The binder covers a patch of a bacterial molybdopterin oxidoreductase where a cysteine-bearing loop, several short strands and the face of a helix lie side by side. Much of this surface is nonpolar, with charged side chains and exposed backbone among the hydrophobic groups.

Target sequence: MKKVTEYICIQCPMGCPLQLTHEAKEIIEIEGYTCNRGAKYARQEFTDPRRSLSTTISIEGALWGRLPVKVTQPLPKNRVIEAAKVIHSLKVKSPVKRGQVLIKNILGDEGSDVVACRSM

Starting binder, an 83-residue helical miniprotein: GPLFDFVFELKNKLYEELVKNGGNEEYIKNLLKEAIEEGKDLVKKYMGKKERKEFKKVANLMKRLIKKKKYDEAYIVIANFFQ

The predicted pose of the binder on its target:
Amino acid sequence: MKKVTEYICIQCPMGCPLQLTHEAKEIIEIEGYTCNRGAKYARQEFTDPRRSLSTTISIEGALWGRLPVKVTQPLPKNRVIEAAKVIHSLKVKSPVKRGQVLIKNILGDEGSDVVACRSM
Amino acid sequence: GPLFDFVFELKNKLYEELVKNGGNEEYIKNLLKEAIEEGKDLVKKYMGKKERKEFKKVANLMKRLIKKKKYDEAYIVIANFFQ
């Protein structure tokens, strides 16, 4: 049975309304885009949606009590909350260096490291 | 700086709500609406006329996304503008 999933393209402020027609996981048609970025966006969002993750964690012994951190690659969308929970449980002590790896391969996702965004 | 802090704090508040409280819709909607107004002020204070015009388009897209309950996408749009 064919289904239509709707997206709003966020690749530019134009926000083209997109319609992706599919059967189960098979894409049949993508409509509504005015440039190739829209078709690409809908295809990616349907097949493998990902999100970047950045947040703050507790740090002791620094002038400020929060350390900004990020994941070095986008994570699967359905695992971002799980990753955020793991990251928020971290407590680190000063000093840390910008780029220091705090968690390697978060949630087993190879190459997705949690790193410090600044030295503190 | 203040632009980095704005984006980072917004994301942190969003994910704290999702993780801790299960994603209260009214709180998230208000957070994003306030981010539009704060973003406007930051663009006015730190950027020029071109960026103010572009941010008006960003704000309008965010409002459409919020109306469609696409809160995650609304955050992405404003975060990308301030990158």
């Amino acid at each position: 049975m064919k289904k239509v999933t709707e997206y709003i393209c966020i690749q530019c402020p134009m926000g083209c309304p997109l319609q992706l027609t599919h059967e189960a996981k098979e894409i049949i048609e993508i409509e509504g885009y005015t440039c190739n970025r829209g078709a690409k966006y809908a295809r990616q969002e349907f097949t493998d949606p990902r999100r970047s993750l950045s947040t703050t964690i507790s740090i002791e012994g620094a002038l400020w009590g929060r350390l900004p951190v990020k994941v070095t690659q986008p994570l699967p969308k359905n695992r971002v909350i799980e990753a955020a929970k793991v990251i928020h449980s971290l407590k680190v002590k000063s000093p840390v260096k910008r780029g220091q790896v705090l968690i390697k391969n978060i949630l087993g996702d190879e190459g997705s490291d949690v790193v410090a965004c600044r030295s503190m | 700086g203040p632009l980095f802090d704005f984006v980072f704090e917004l994301k942190n508040k969003l994910y704290e709500e999702l993780v801790k409280n299960g994603g209260n819709e009214e709180y998230i909607k208000n957070l994003l609406k306030e981010a539009i107004e704060e973003g406007k002020d930051l663009v006015k204070k730190y950027m020029g006329k071109k960026e103010r015009k572009e941010f008006k388009k960003v704000a309008n897209l965010m409002k459409r996304l919020i109306k469609k309950k696409k809160y995650d996408e609304a955050y992405i749009v404003i975060a990308n503008f301030f990158q």

All structures and binding outcomes here are computer predictions, with nothing measured in the laboratory. Each round makes substitutions in the reference, the best binder so far, and is judged against it.

At the start, the binder's first helix rests on the target's strand around Ser54 and its helix around Ile81. The binder's third and fourth helices cover the target from Ile8 to Gly15, and the fourth also meets its Arg51.

In the first round, valine 19 to isoleucine leaves predicted binding steady. Val19, in the first helix, lies against the target's Lys85, and isoleucine also reaches Ala84 and His88. The extra methylene fits but brings no clear benefit, so valine stays.

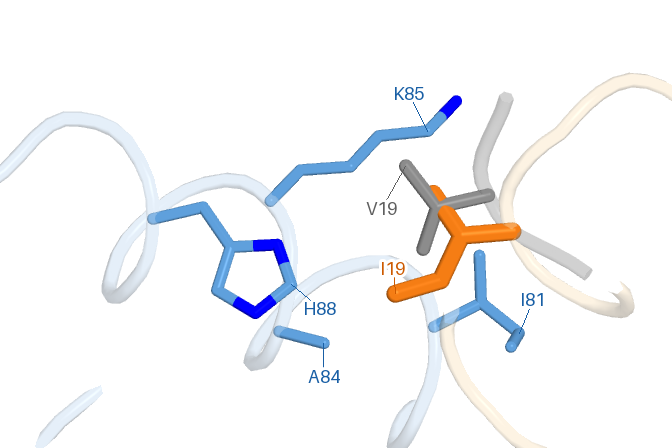
Valine 19 to isoleucine beside target Ala84, Lys85 and His88, with the old side chain gray, the new one orange and target residues blue. Only one of the repeated predictions is pictured each time, with dashes for its possible hydrogen bonds; a bond that most other predictions lack is treated as absent in the text.

With lysine 68 to alanine in place, the binder is predicted to match the reference. Both side chains only graze the target's Ile8 from the third helix, so the lysine probably has little to lose. The reference is unchanged.

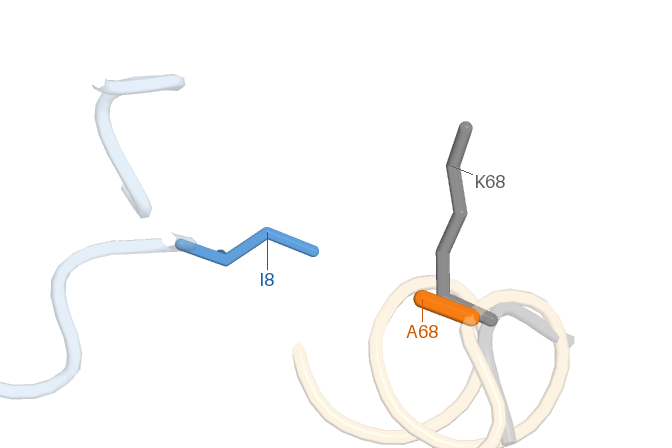
Lysine 68 to alanine near target Ile8.

Swapping arginine 64 to aspartate makes for a weaker binder in the model. From the third helix, Arg64 hydrogen-bonds to the backbone of the target's Met14 and Gly15, whereas aspartate merely brushes Ile8. A short acid has neither the reach nor the donor groups to serve backbone carbonyls, which likely explains the loss. Arginine stays.

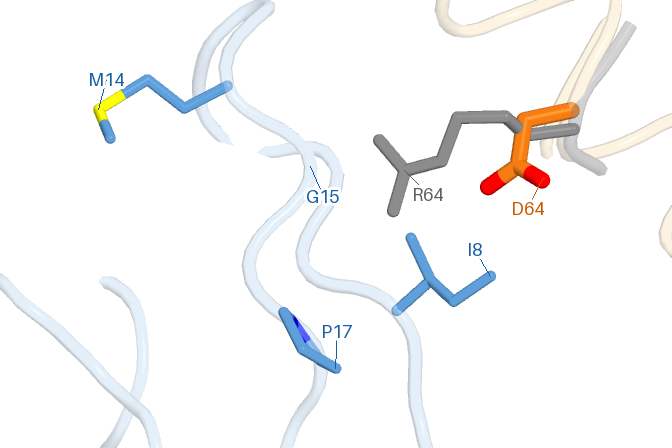
Arginine 64 to aspartate near target Ile8, Met14 and Gly15.

For lysine 11 to arginine together with leucine 65 to isoleucine, the computed verdict is strongly unfavorable. In the reference, Lys11 of the first helix bonds to the target's Ser52 backbone and lies on Ser54, while Leu65 of the third covers the target's Ile8 and Ile10. The variant cannot be placed reliably on the target. A bulkier cation or a differently branched hydrophobe could each upset a close fit, but the blame cannot be divided, and both are dropped.

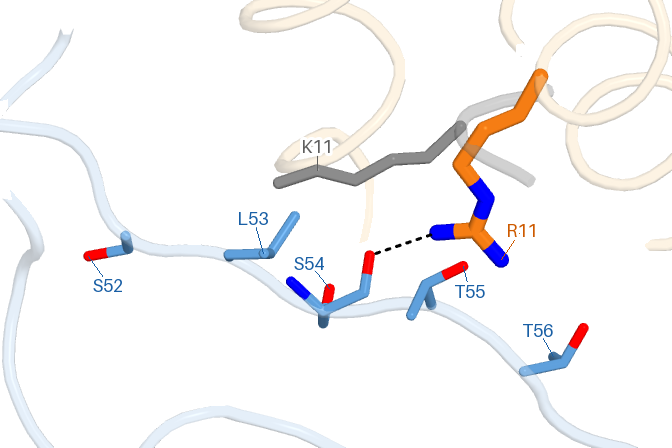
Lysine 11 to arginine beside target Ser52, Leu53 and Ser54.

Against the same reference, leucine 61 to methionine with lysine 70 to alanine is predicted to bind far worse. Methionine keeps the third helix's contacts with the target's Pro13 and Gly15 and adds Ile10. Alanine, in the following loop, loses the lysine's hydrogen bond to the target's Glu6 backbone. These modest changes do not account for so large a drop, and neither substitution is kept.

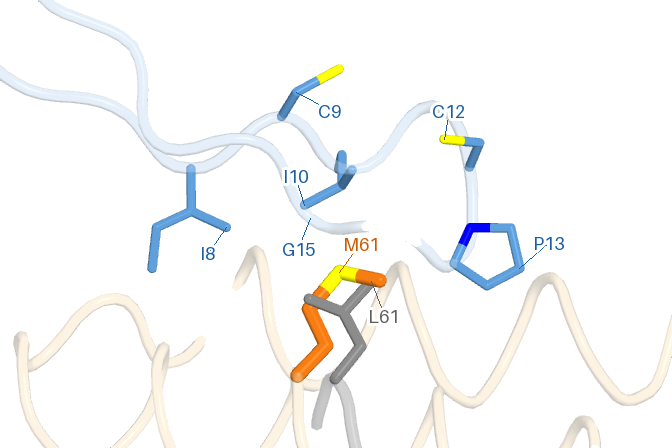
Leucine 61 to methionine beside target Ile10, Pro13 and Gly15.

Next, phenylalanine 8 to leucine with lysine 57 to phenylalanine keeps modelled binding steady. In the first helix, Phe8 rests on the target's Thr56 and Pro68, while leucine only skims Thr56. In the third, the new ring settles on the target's Pro13, which Lys57 hardly reaches. A loss and a gain may cancel, or both may be minor. The reference stands.

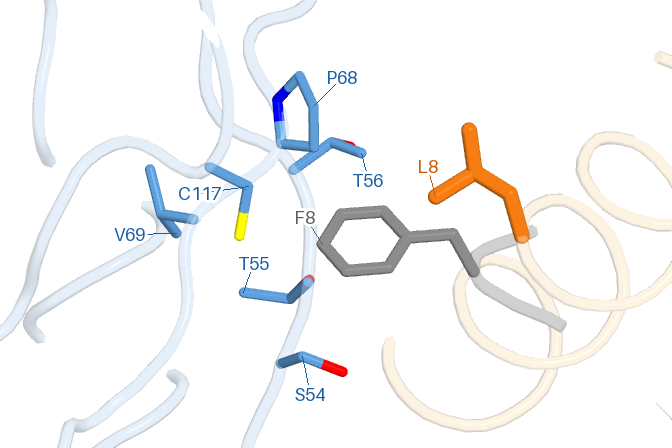
Phenylalanine 8 to leucine near target Thr56 and Pro68.

For lysine 70 to phenylalanine, predicted binding is again level. The loop residue trades its bond to the target's Glu6 backbone for packing on Ile8, which the binder's Lys68 now also contacts. That hydrogen bond therefore seems replaceable, but with no gain the lysine remains.

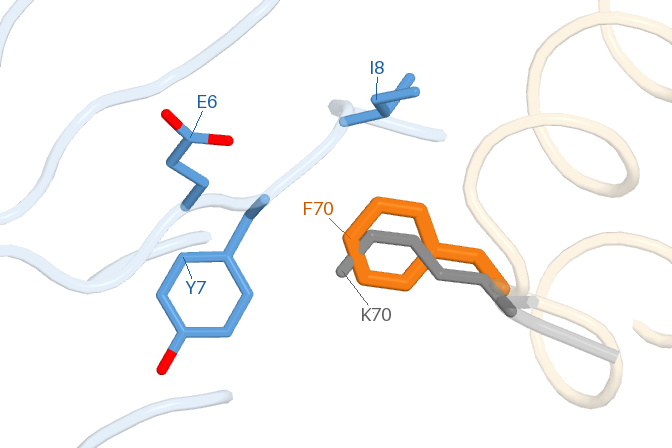
Lysine 70 to phenylalanine beside target Glu6, Tyr7 and Ile8.

With lysine 11 to alanine, the binder outperforms the reference in the prediction. Alanine gives up the bond to the target's Ser52 backbone and makes only faint contact with Ser54 and Thr55. Elsewhere on the helix, however, Phe4 gains the target's Pro68, Asp5 forms a salt bridge with its Arg118, and Asn12 meets its Thr56. The binder's Phe8 and Ile76 lose contact with target Thr56 and Arg51, respectively. Removing a long, charged side chain plausibly lets the first helix seat better, and this design becomes the reference.

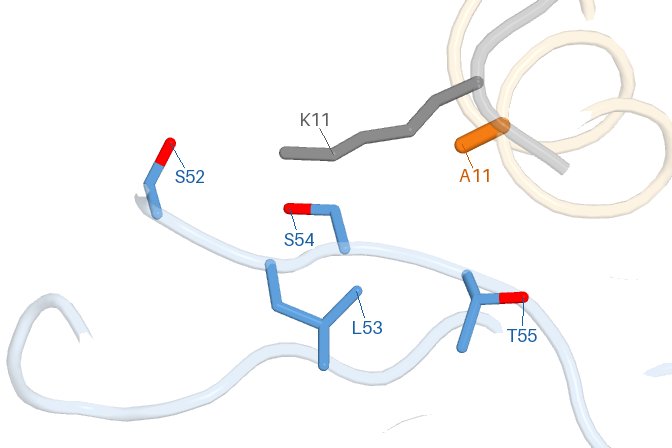
Lysine 11 to alanine beside target Ser52, Ser54 and Thr55.

Swapping aspartate 72 to glutamate and glutamate 73 to aspartate gives a stronger predicted binder. Both lie in the fourth helix and initially form salt bridges with the target's Arg51. Glu73 also bonds to the target's Tyr41 but sits near the like charge of its Glu45. The shorter Asp73 keeps the salt bridge and the packing on target Ile10, while losing both the Tyr41 bond and the Glu45 encounter. Glu72 leaves Arg51 and lightly touches target Val80 and Ile81.

Meanwhile, the binder's Tyr15 gains target Ile81 and its Ile76 regains Arg51, though its Asn12 loses a bond to target Thr55. Relief of charge repulsion is a reasonable explanation, but neither substitution is tested alone. Both enter the reference.

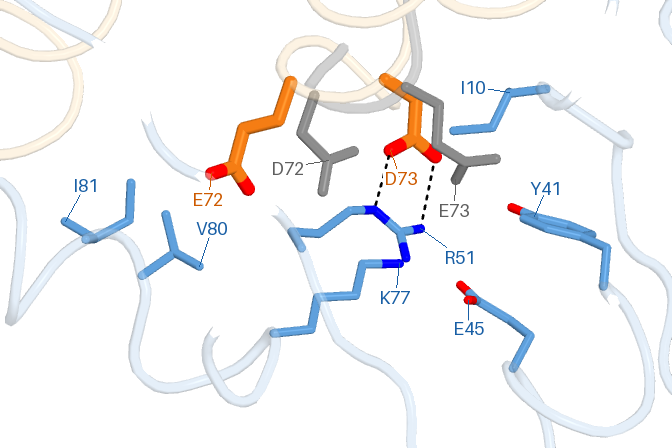
Aspartate 72 to glutamate and glutamate 73 to aspartate among target Ile10, Tyr41, Glu45, Arg51, Val80 and Ile81.

The call on tyrosine 15 to asparagine is a large predicted loss. The tyrosine, in the first helix, spans the target's Leu53, Val80, Ile81 and Ala84. Asparagine offers a hydrogen bond to the target's Ser54 backbone instead, and the binder's Leu18 also comes off Ile81. New polar contacts here and elsewhere apparently cannot pay for uncovering this hydrophobic patch, so tyrosine stays.

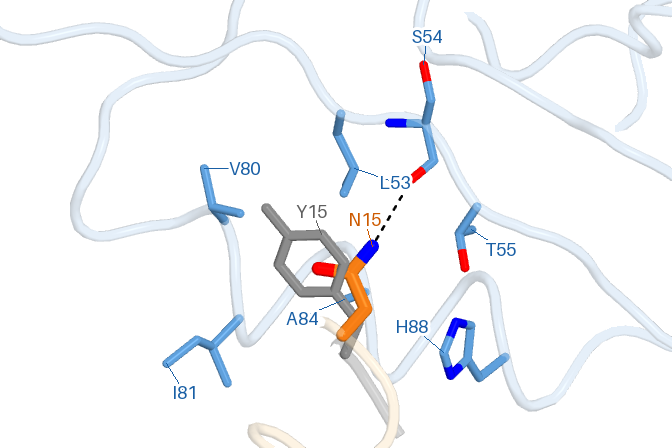
Tyrosine 15 to asparagine beside target Leu53, Ser54, Val80, Ile81 and Ala84.

Compared with the reference, lysine 57 to methionine with asparagine 80 to lysine comes out equivalent in the model. Methionine extends the contact with the target's Pro13 to Met14. In the fourth helix, Lys80 bonds to the backbone of the target's Ile10, which the asparagine scarcely touches. The added contacts bring no net advantage, and neither substitution is adopted.

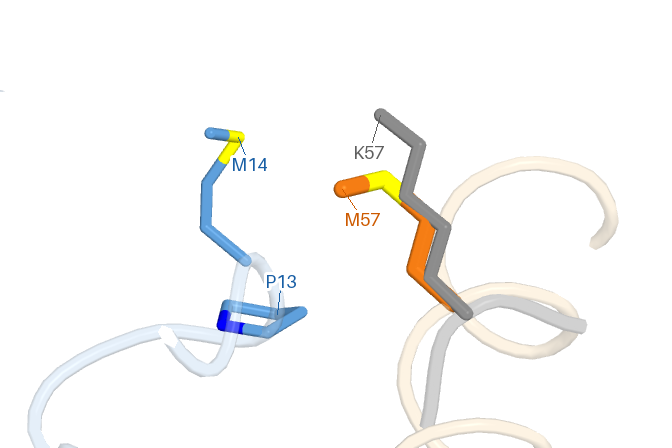
Lysine 57 to methionine beside target Pro13 and Met14.

Here phenylalanine 8 to leucine, on its own, lowers predicted binding. In the current reference the ring contacts the target's Ser54, Thr55, Thr56, Pro68 and Cys117, and leucine holds only Thr56 and Pro68. The earlier neutral result involved a second substitution and a reference in which Phe8 covered less. This broader site appears to need the ring, which is retained.

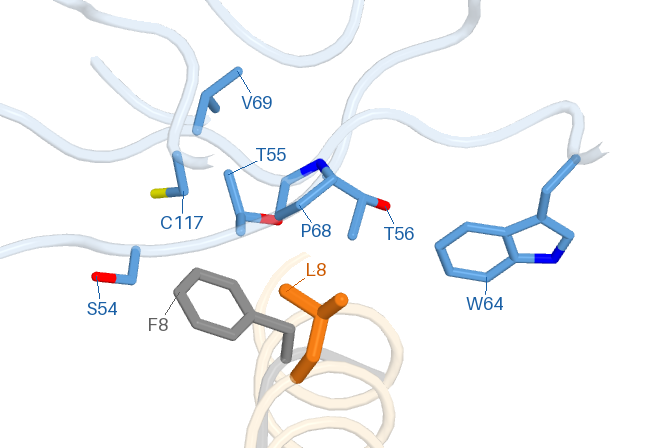
Phenylalanine 8 to leucine among target Ser54, Thr55, Thr56, Pro68 and Cys117.

For isoleucine 76 to glutamine, computed binding is steady. Both residues pack on the target's Ile10 from the fourth helix, and glutamine exchanges contact with Arg51 for a hydrogen bond to Ser52. This partly polar spot seems to accept either chemistry. Isoleucine remains.

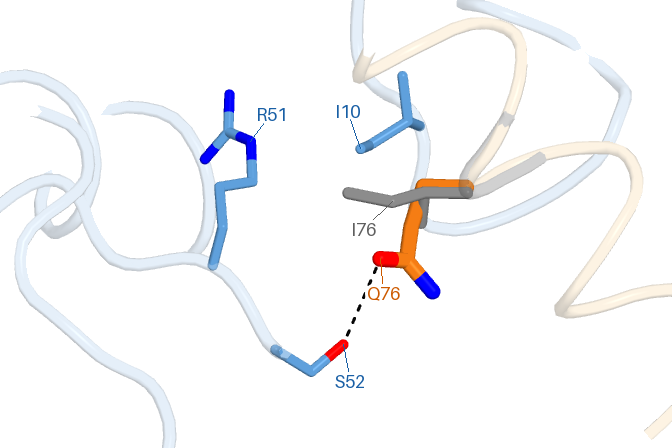
Isoleucine 76 to glutamine beside target Ile10, Arg51 and Ser52.

With aspartate 41 to glutamate, the binder is expected to match the reference. This second-helix position has no consistent contact with the target in either form, and its charge is preserved. Nothing is carried forward.

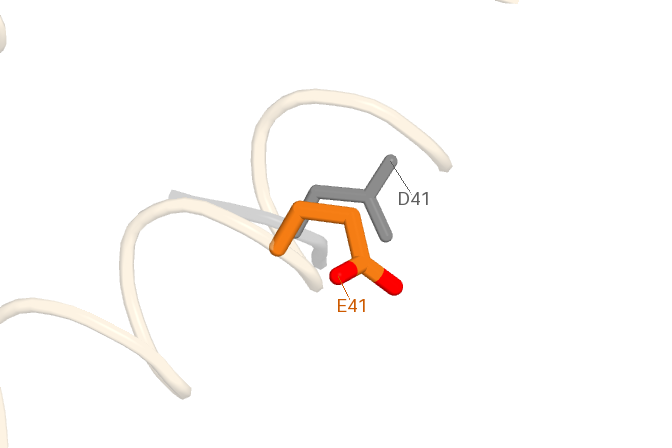
Aspartate 41 to glutamate, with no target residue close enough to draw.

Swapping glutamate 16 to histidine leaves an equally good binder by prediction. Histidine keeps the first helix's contact with the target's His88 and bonds to its Arg66. However, the binder's Asn12 loses its own bond to Arg66, and Tyr15 loses target Ala84. This looks like an even trade, and glutamate stays.

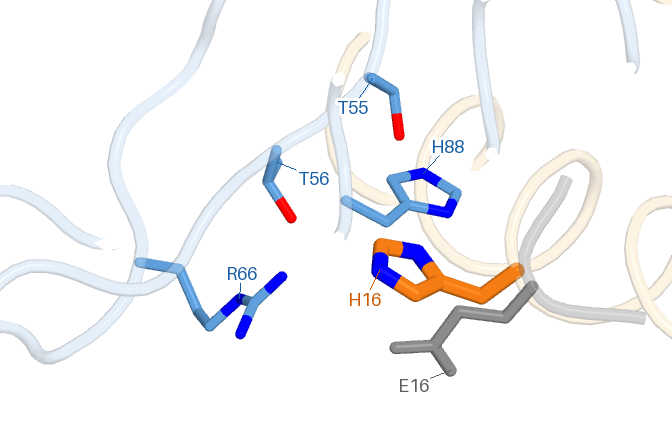
Glutamate 16 to histidine near target Arg66 and His88.

For tyrosine 15 to asparagine combined with isoleucine 76 to glutamine, the predicted effect is unfavorable. Asn15 bonds to the target's Ser54 backbone and touches Ala84, but leaves Leu53, Val80 and Ile81. Gln76 again bonds to the target's Ser52. The single substitutions point to the missing tyrosine as the cause, though the contacts do not clearly show why this drop is milder. Both are set aside.

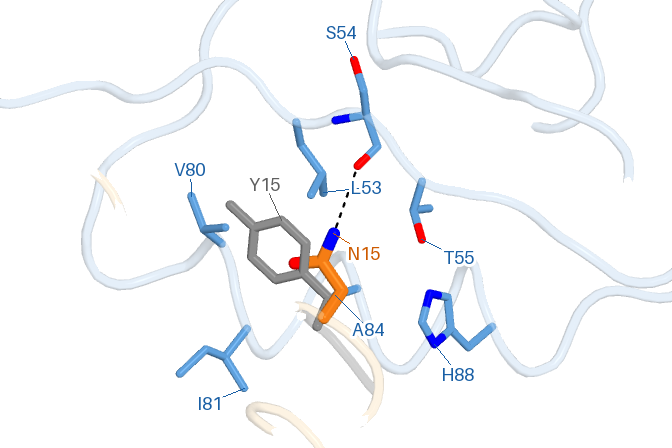
Tyrosine 15 to asparagine near target Leu53, Ser54, Val80, Ile81 and Ala84.

Relative to the reference, lysine 57 to leucine with arginine 64 to glutamate is modelled as far worse. Leucine contacts the target's Pro13 and Met14, much as methionine does. Glutamate loses the arginine's bond to the target's Gly15 backbone and only grazes Ile8. Given the aspartate result, the acid at 64 is the likelier cause, although a share for leucine cannot be excluded. Neither is kept.

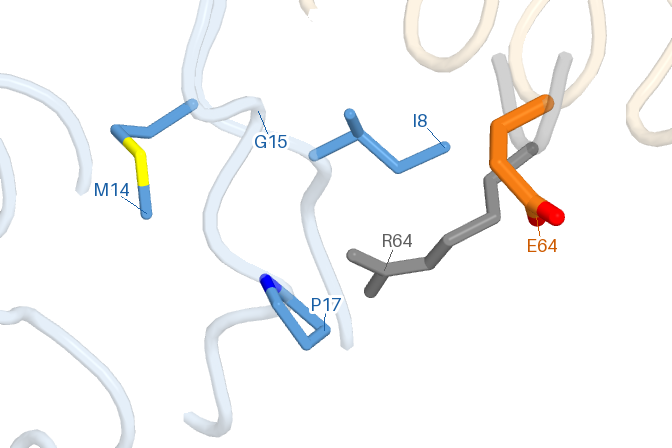
Arginine 64 to glutamate near target Ile8, Met14 and Gly15.

Here phenylalanine 8 to leucine with glutamate 72 to aspartate lowers predicted binding. Leu8 again retains only the target's Thr56 and Pro68, and the binder's Phe4 slips off Pro68. Asp72 exchanges faint contact with target Val80 and Ile81 for faint contact with Lys77. The leucine alone produces a comparable loss, so position 72 need not be responsible. The reference holds.

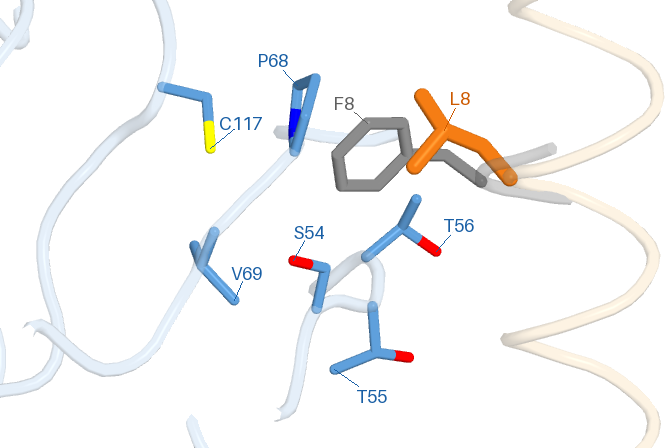
Phenylalanine 8 to leucine among target Ser54, Thr56, Pro68 and Cys117.

The best design overall carries lysine 11 to alanine, aspartate 72 to glutamate and glutamate 73 to aspartate. It is predicted to bind better than the starting design, with a confidently modelled interface.

Final sequence: GPLFDFVFELANKLYEELVKNGGNEEYIKNLLKEAIEEGKDLVKKYMGKKERKEFKKVANLMKRLIKKKKYEDAYIVIANFFQ

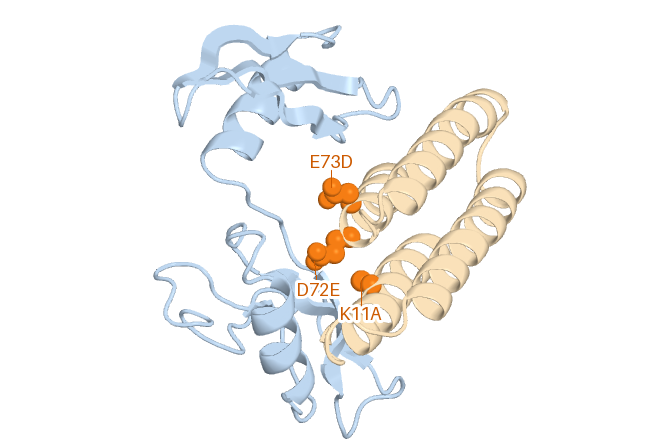
The whole final complex, with the target pale blue, the binder pale orange and the side chains that differ from the start as orange spheres.

For this target, the predictions favor large aromatic side chains on the binder's first helix: Phe8 against the target's Thr56, Pro68 and Cys117, and Tyr15 across its Leu53, Val80, Ile81 and Ala84. Between them, a small alanine at 11 does better than lysine. On the third helix they favor Arg64, a long hydrogen-bond donor for the target backbone at Gly15. On the fourth they favor Glu72 and Asp73 as a pair, with Asp73 meeting the target's Arg51 while staying clear of its Glu45.

The binder's Leu61, Leu65 and Val77 supply nonpolar cover for the target from Ile8 to Gly15. The two leucines are best left alone, since each is changed only in a pair that fares badly. Binder positions 16, 19, 41, 68 and 76 tolerate the alternatives tried, and 70 accepts phenylalanine. The predictions argue against shrinking either aromatic anchor, placing an acid at 64, or trading broad hydrophobic packing for a hydrogen bond.